# Side-chain replacements in a nanobody against a PRC-barrel protein

The binder covers a patch of strands and loops on a PRC-barrel domain-containing protein from Methanobacteriales. Leucines and a tyrosine provide nonpolar surface there, alongside charged side chains and backbone groups open to hydrogen bonding. Every structure and every effect on binding described here is computed, not measured.

Target sequence: MLVSEVLGKKVLDKNALEVGKVSDMDIDLEKGMINSVIISKGELSLKPQTFIVNINEIQKVGDYILISIAAEEVEETSKTPKKEPTKLSLGKEE

Starting nanobody: QVQLQESGGGLVQAGGSLRLSCAASGNISSTTVMGWYRQAPGKEREFVAAILSPDDTNYADSVKGRFTISRDNAKNTVYLQMNSLKPEDTAVYYCASDAGKYWGQGTQVTVSS

Backbone model:
């Protein structure tokens, strides 16, 4: 399965409810591993939410990606502006 | 625009069986994610089972082995076969389509001890 086939897939939580869609992946080329998948939710052009799902939390990959945690847990484990994002997040910007 | 109508609920003794139906009207396909959820009084709604694609189903641990979700594409209907029912299965059962975008109004299942 190619990365281009994974980008844009809908991500469902353990209750089969939509969390968002894959927008990126965190990979380690030296180790040949995928660490996590980045999920985007909300099509507000102003400020879409993003979340990180560790590869260990993926249960199945098919027409959808099923994860083993609830949507509420994803929002808790995904980052929020606190950790620093670069610019995007929060106003921080300049 | 999908409307969902659940049916098949009722009163049943513990150890019994029921089959719930969820008839859909509108645009759904054999790959539309459909699921069953339930809510007992005073509790949060919880996941029961989902069919993600024709050969891909997922169940809550509490019902695994007792409940079976299936789909009849010709009738645009999803079923939940509930066997070996227990009093703790008593709840209003809701059908949802499109990964939680559309919901039915629910059907009551009461399991007497």

Numbering is sequential along each chain and follows no antibody scheme. Each mutant is made from and compared with the baseline, the best design so far.

## The CDR loops over the target's nonpolar surface

Leu52Pro + Asp56Tyr comes out far behind the starting design in the prediction. In the binder's CDR2, Leu52 rests on target Leu66, and Asp56 forms a salt bridge with target Lys60. The mutant cannot be placed reliably, perhaps because proline constrains the loop while tyrosine removes the charge pair.

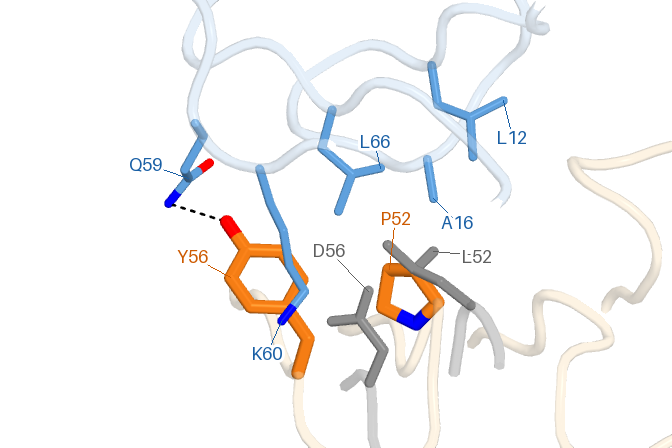
Leu52Pro + Asp56Tyr is shown with target Leu12, Ala16, Gln59, Lys60 and Leu66, with old side chains gray, new ones orange and target residues blue. These views use one predicted model apiece and draw its polar contacts as dashes; the description keeps to bonds found in a majority of the models.

Val33Arg + Gly100Glu also falls far behind. The binder's Val33, in CDR1, sits against target Leu12 and Tyr64, while Gly100, in CDR3, grazes target Leu17. No dependable binding arrangement emerges, plausibly because both replacements bring charge to nonpolar surface.

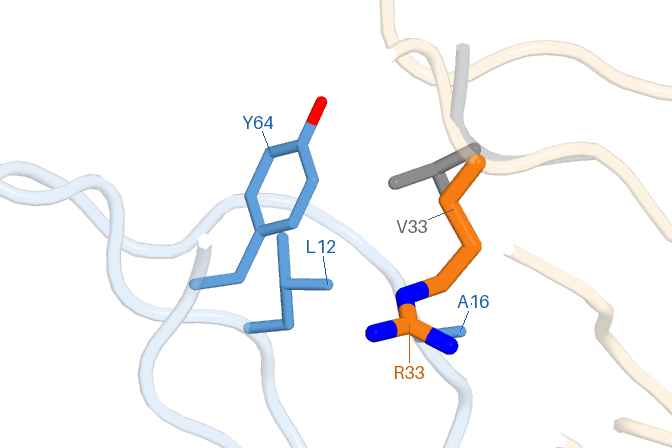
Val33Arg is overlaid on the baseline pose beside target Leu12, Ala16 and Tyr64.

Thr31His + Asn58Tyr comes out ahead in the prediction and becomes the baseline. In CDR1, Thr31 makes a backbone hydrogen bond to target Tyr64, whereas His31 bonds to target Asp63. In CDR2, Tyr58 keeps the asparagine's hydrogen bond to the backbone of target Lys14 and adds packing against target Lys14 and Leu66. An aromatic ring suits those hydrocarbon surfaces, although either replacement could account for the gain.

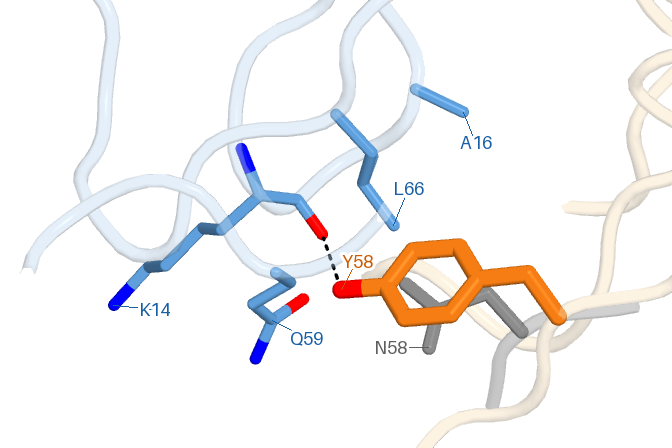
Asn58Tyr is shown with target Lys14, Ala16, Gln59 and Leu66.

With Tyr58Lys + Ala99Tyr, the design lands far behind the baseline and has no reliable fit. Lysine removes the binder's newly gained ring. Ala99, in CDR3, lies against target Leu17 and Glu18 and pairs backbone to backbone with the latter, a close approach that may leave no room for tyrosine.

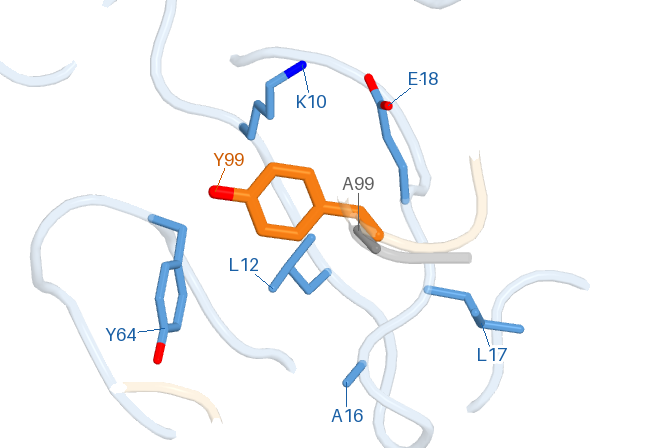
Ala99Tyr is shown with target Lys10, Leu12, Ala16, Leu17, Glu18 and Tyr64.

## CDR2 and the surface around target Leu66

The prediction puts Leu52Tyr + Asp56Gln far behind. In this baseline the binder's Leu52 lightly touches target Leu12, Ala16, Tyr64 and Leu66, and Asp56 still pairs with target Lys60. The mutant's placement is uncertain, but added bulk at 52 and lost charge at 56 are both possible causes.

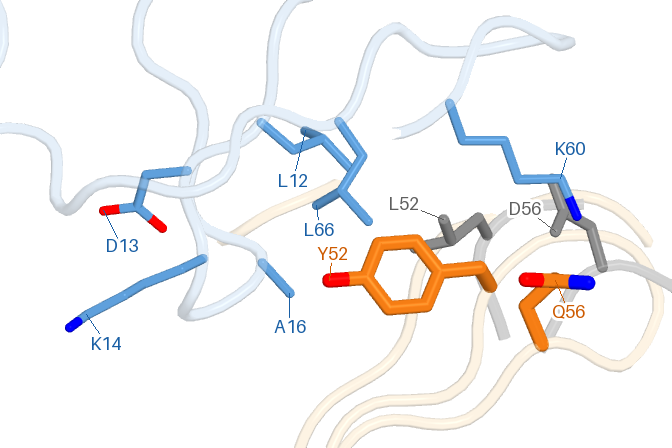
Leu52Tyr + Asp56Gln is shown with target Leu12, Lys14, Ala16, Lys60 and Leu66.

Tyr58Asp + Gly100Arg trails by a wide margin, with no credible complex. Aspartate probably cannot reproduce the ring's packing against target Lys14 and Leu66, and arginine adds a long, charged chain where glycine skims target Leu17.

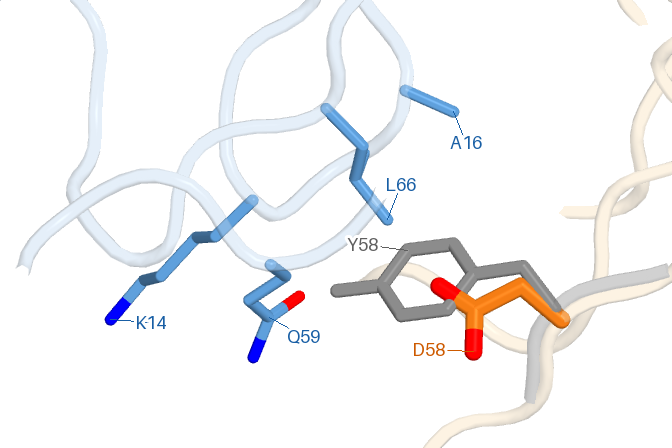
Tyr58Asp is overlaid on the baseline pose beside target Lys14, Ala16, Gln59 and Leu66.

Leu52Trp + Tyr58Ser comes out behind. The binder's Trp52 settles against target Leu66, which leucine only brushes, so a large ring can be accommodated. Ser58, however, keeps neither the tyrosine's hydrogen bond nor its packing, a loss that may outweigh anything tryptophan adds.

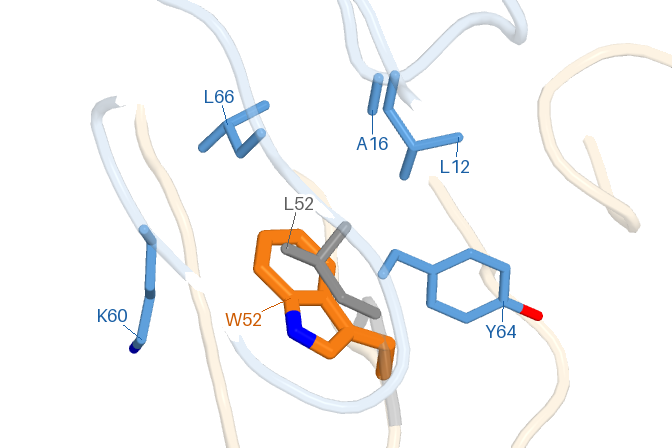
Leu52Trp is shown with target Leu12, Ala16, Lys60, Tyr64 and Leu66.

Ser53Gly + Tyr102Trp moves ahead in the prediction, and both replacements are carried forward. Binder position 53, in CDR2, only grazes target Asp63 before and after, and position 102, in CDR3, has no lasting target contact in either form. The contacts do not explain this gain.

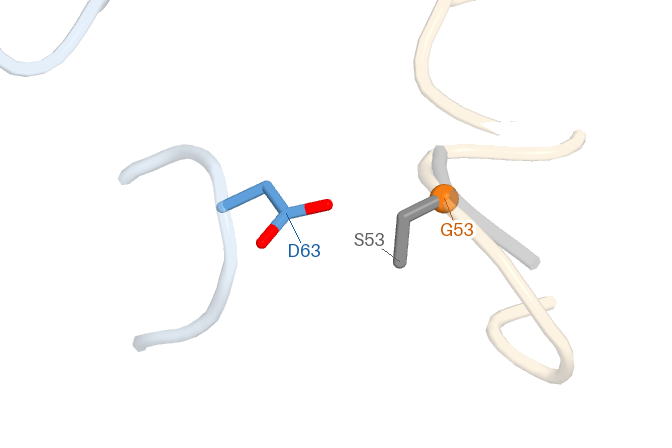
Ser53Gly is shown near target Asp63, with the previous binder overlaid on the new pose.

Val33Leu + Asp56Ser drops far behind this baseline and cannot be positioned with confidence. Serine gives up the salt bridge to target Lys60. Leucine remains nonpolar, but may be too long for the space that the binder's Val33 fills against target Leu12 and Tyr64.

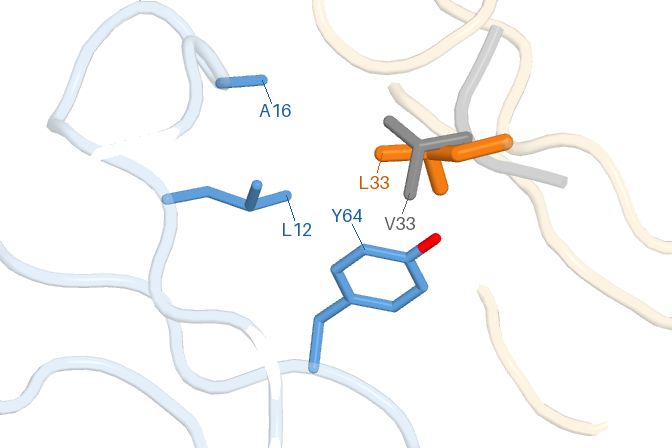
Val33Leu is shown with target Leu12, Ala16 and Tyr64.

Tyr58Phe + Gly100Lys likewise ends far behind, without a trustworthy pose. The binder's Tyr58 now lies against target Lys14, Ala16 and Leu66. Phenylalanine retains the ring but lacks a hydroxyl to bond with the target backbone, while lysine brings charge near target Leu17. Either change could be responsible.

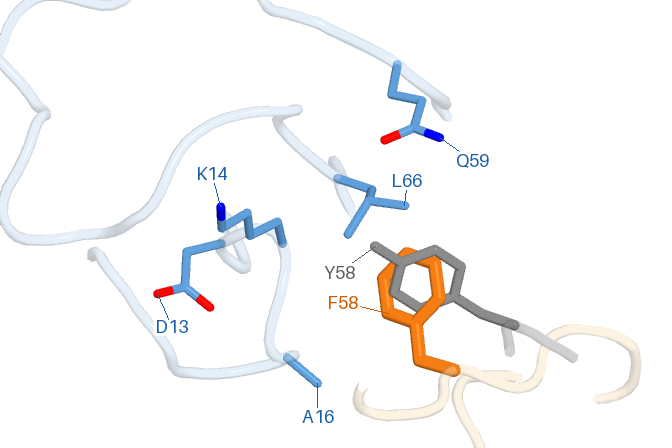
Tyr58Phe is shown with target Asp13, Lys14, Ala16, Gln59 and Leu66.

Ala50Leu + Leu52Ile comes out far behind in the prediction. Both original CDR2 residues just reach target Ala16, and Leu52 also skims target Leu12, Asp63, Tyr64 and Leu66. No reliable arrangement results, suggesting that light contact need not mean spare room for a larger or differently branched side chain.

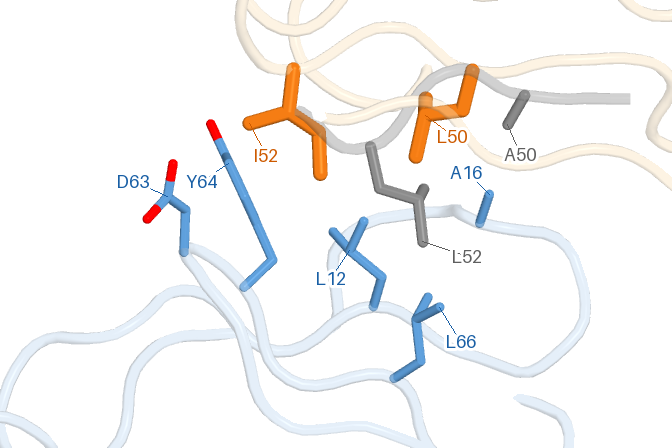
Ala50Leu + Leu52Ile is shown with target Leu12, Ala16, Asp63, Tyr64 and Leu66.

## CDR1, CDR2 and the target segment from Lys60 to Tyr64

Thr32Ala + Leu52Gly leaves the design far behind, with its placement unresolved. The binder's Thr32 makes no persistent target contact, so any effect there is probably indirect. Glycine removes the side chain at 52 and may leave a gap or loosen CDR2.

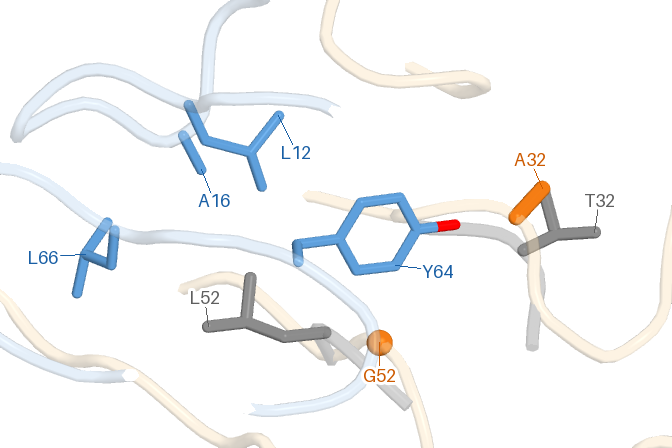
Thr32Ala + Leu52Gly is shown with target Leu12, Ala16, Tyr64 and Leu66.

His31Asn + Leu52Arg is also predicted far behind and yields no dependable complex. The binder's His31 hydrogen-bonds to target Asp63 and here has a backbone bond to target Tyr64. Asparagine could in principle make similar bonds, whereas arginine at 52 would put charge in largely nonpolar surroundings, though the two effects are not separated.

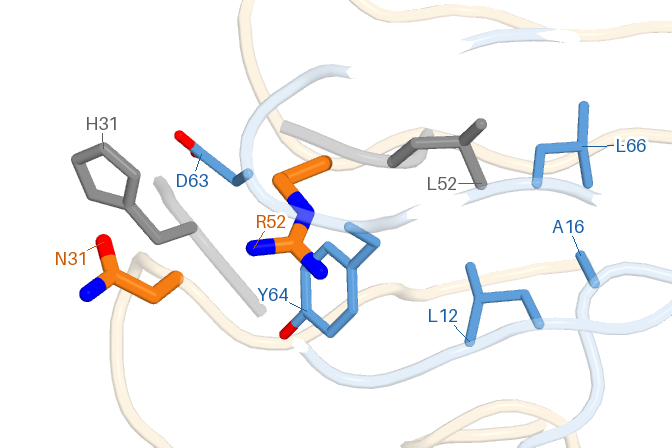
His31Asn + Leu52Arg is overlaid on the baseline pose beside target Leu12, Ala16, Asp63, Tyr64 and Leu66.

His31Arg + Asp56Trp comes out ahead and becomes the baseline. The binder's Arg31 lies against target Asp63, exchanging histidine's hydrogen bond for a salt bridge while keeping the backbone bond to target Tyr64. Trp56 gives up the salt bridge to target Lys60 but spreads across target Lys60, Val61, Gly62, Tyr64 and Leu66. The binder's Leu52 also settles onto target Leu12. Charge pairing at 31 and broad packing at 56 may both contribute, and the old salt bridge appears dispensable in this combination.

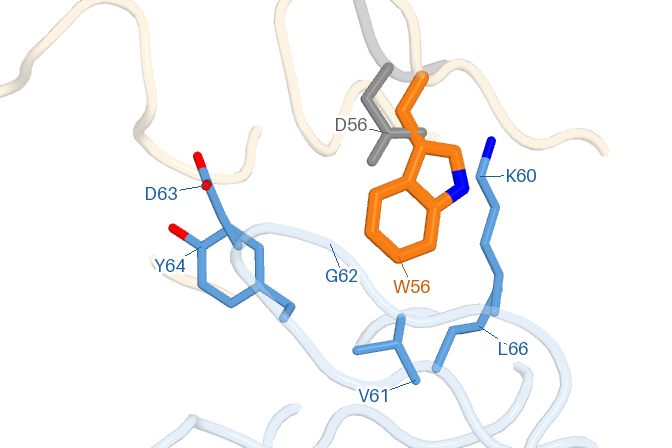
Asp56Trp is shown with target Lys60, Val61, Gly62, Asp63, Tyr64 and Leu66.

Arg31Ser + Tyr58Asn falls behind in the prediction. Ser31 offers only a hydrogen bond to target Asp63, and Asn58 bonds to the backbone of target Lys14 without the ring's packing. Elsewhere in the binder, Leu52 shifts from target Leu12 to Tyr64, and Trp56 loses target Val61 and Gly62. A new salt bridge from binder Asp55 to target Lys60 and a hydrogen bond from binder Asp98 to target Tyr64 apparently fail to compensate.

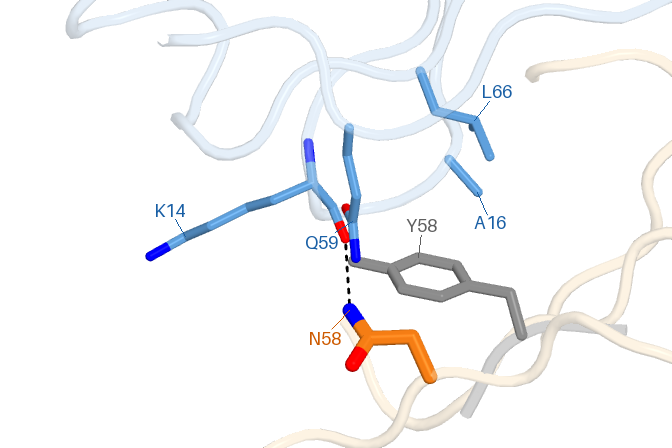
Tyr58Asn is shown with target Lys14, Ala16, Gln59 and Leu66.

Val33Ile + Trp56Thr comes out far behind. The binder's Ile33 keeps valine's contact with target Leu12 but loses target Tyr64. Thr56 merely brushes target Lys60 and Tyr64, and Leu52 no longer rests on target Leu12. This widespread loss of packing probably explains the large setback.

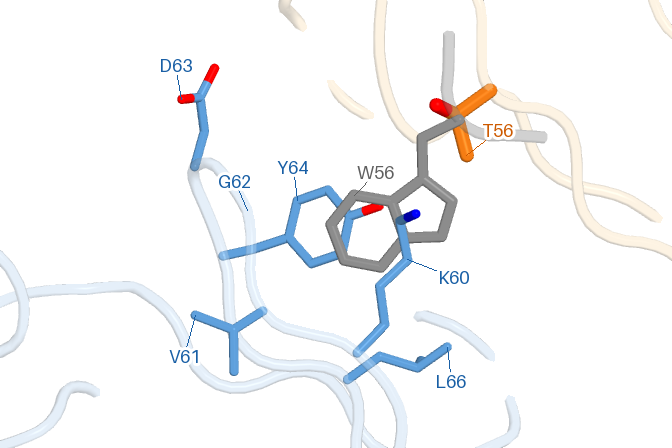
Trp56Thr is shown with target Lys60, Val61, Gly62, Asp63, Tyr64 and Leu66.

## CDR2, CDR3 and the target segment from Lys10 to Glu18

The prediction places Tyr58Asn + Lys101Arg behind the baseline. Asn58 again keeps the hydrogen bond but loses the packing. In CDR3, Lys101 has no stable target contact, whereas Arg101 approaches target Lys10, where like charges may repel. Binder Arg31 loses its backbone bond to target Tyr64, Trp56 comes off target Lys60, and Leu52 trades target Leu12 for Tyr64. Binder Asp55 gains a salt bridge to target Lys60 and Asp98 a backbone bond to target Lys10, seemingly too little in return.

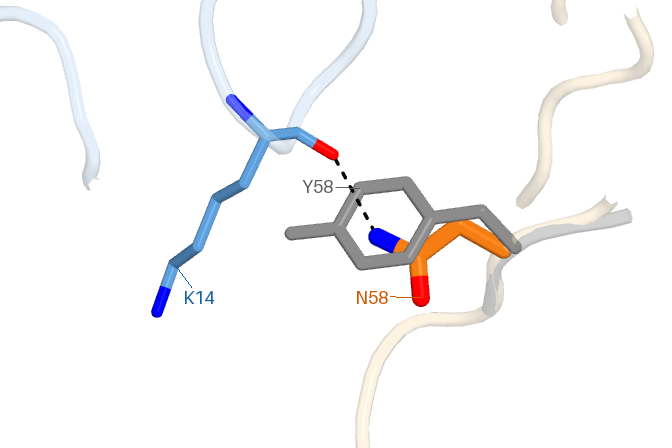
Tyr58Asn is shown near target Lys14, with the baseline binder overlaid on the new pose.

Leu52Glu + Ala99Leu lands far behind, with no convincing fit. Glutamate puts charge where the binder's Leu52 meets target Leu12, and leucine at 99 may crowd the backbone pairing with target Glu18.

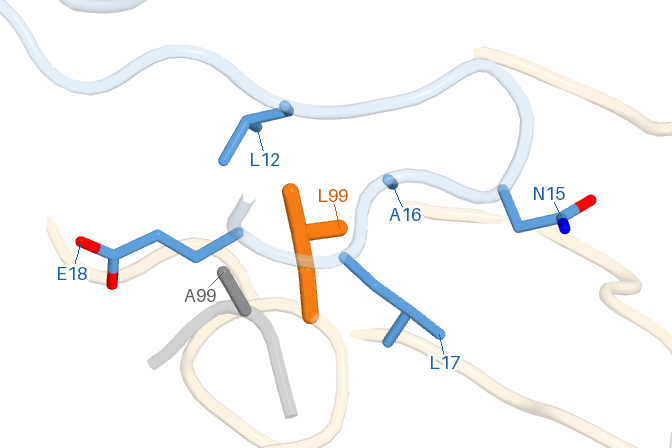
Ala99Leu is overlaid on the baseline pose beside target Leu12, Asn15, Ala16, Leu17 and Glu18.

## The whole interface

The best design carries Thr31Arg + Ser53Gly + Asp56Trp + Asn58Tyr + Tyr102Trp. It comes out far ahead of the start in the prediction, and its interface is modelled with moderate confidence.

Final nanobody: QVQLQESGGGLVQAGGSLRLSCAASGNISSRTVMGWYRQAPGKEREFVAAILGPDWTYYADSVKGRFTISRDNAKNTVYLQMNSLKPEDTAVYYCASDAGKWWGQGTQVTVSS

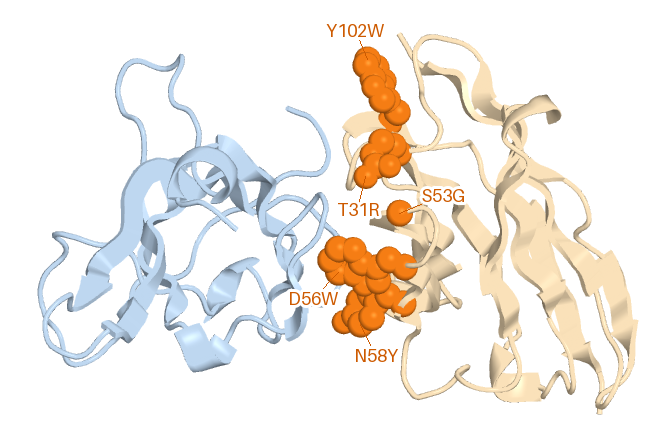
The final complex is shown with the target pale blue, the binder pale orange and side chains that differ from the start as orange spheres.

The predictions favor a binder with broad aromatic side chains in CDR2: tryptophan at 56 across the target surface around Lys60 and Tyr64, and tyrosine at 58 to combine packing with a hydrogen bond to the backbone of target Lys14. They also favor arginine at 31 opposite target Asp63. Modest nonpolar residues suit the other loop contacts, with Val33 and Leu52 against target Leu12 and Ala99 close to target Leu17 and Glu18. In the unchanged framework, Tyr37, Phe47 and Trp103 together cover target Asn15 and Leu17. Gly53 and Trp102 are retained without a clear structural explanation.

Because the replacements come in pairs, individual preferences remain inferences. Within that limit, the predictions favor avoiding charge at binder positions 33, 52 and 100, extra bulk at 33, 50 and 99, and small polar substitutes for the rings at 56 and 58.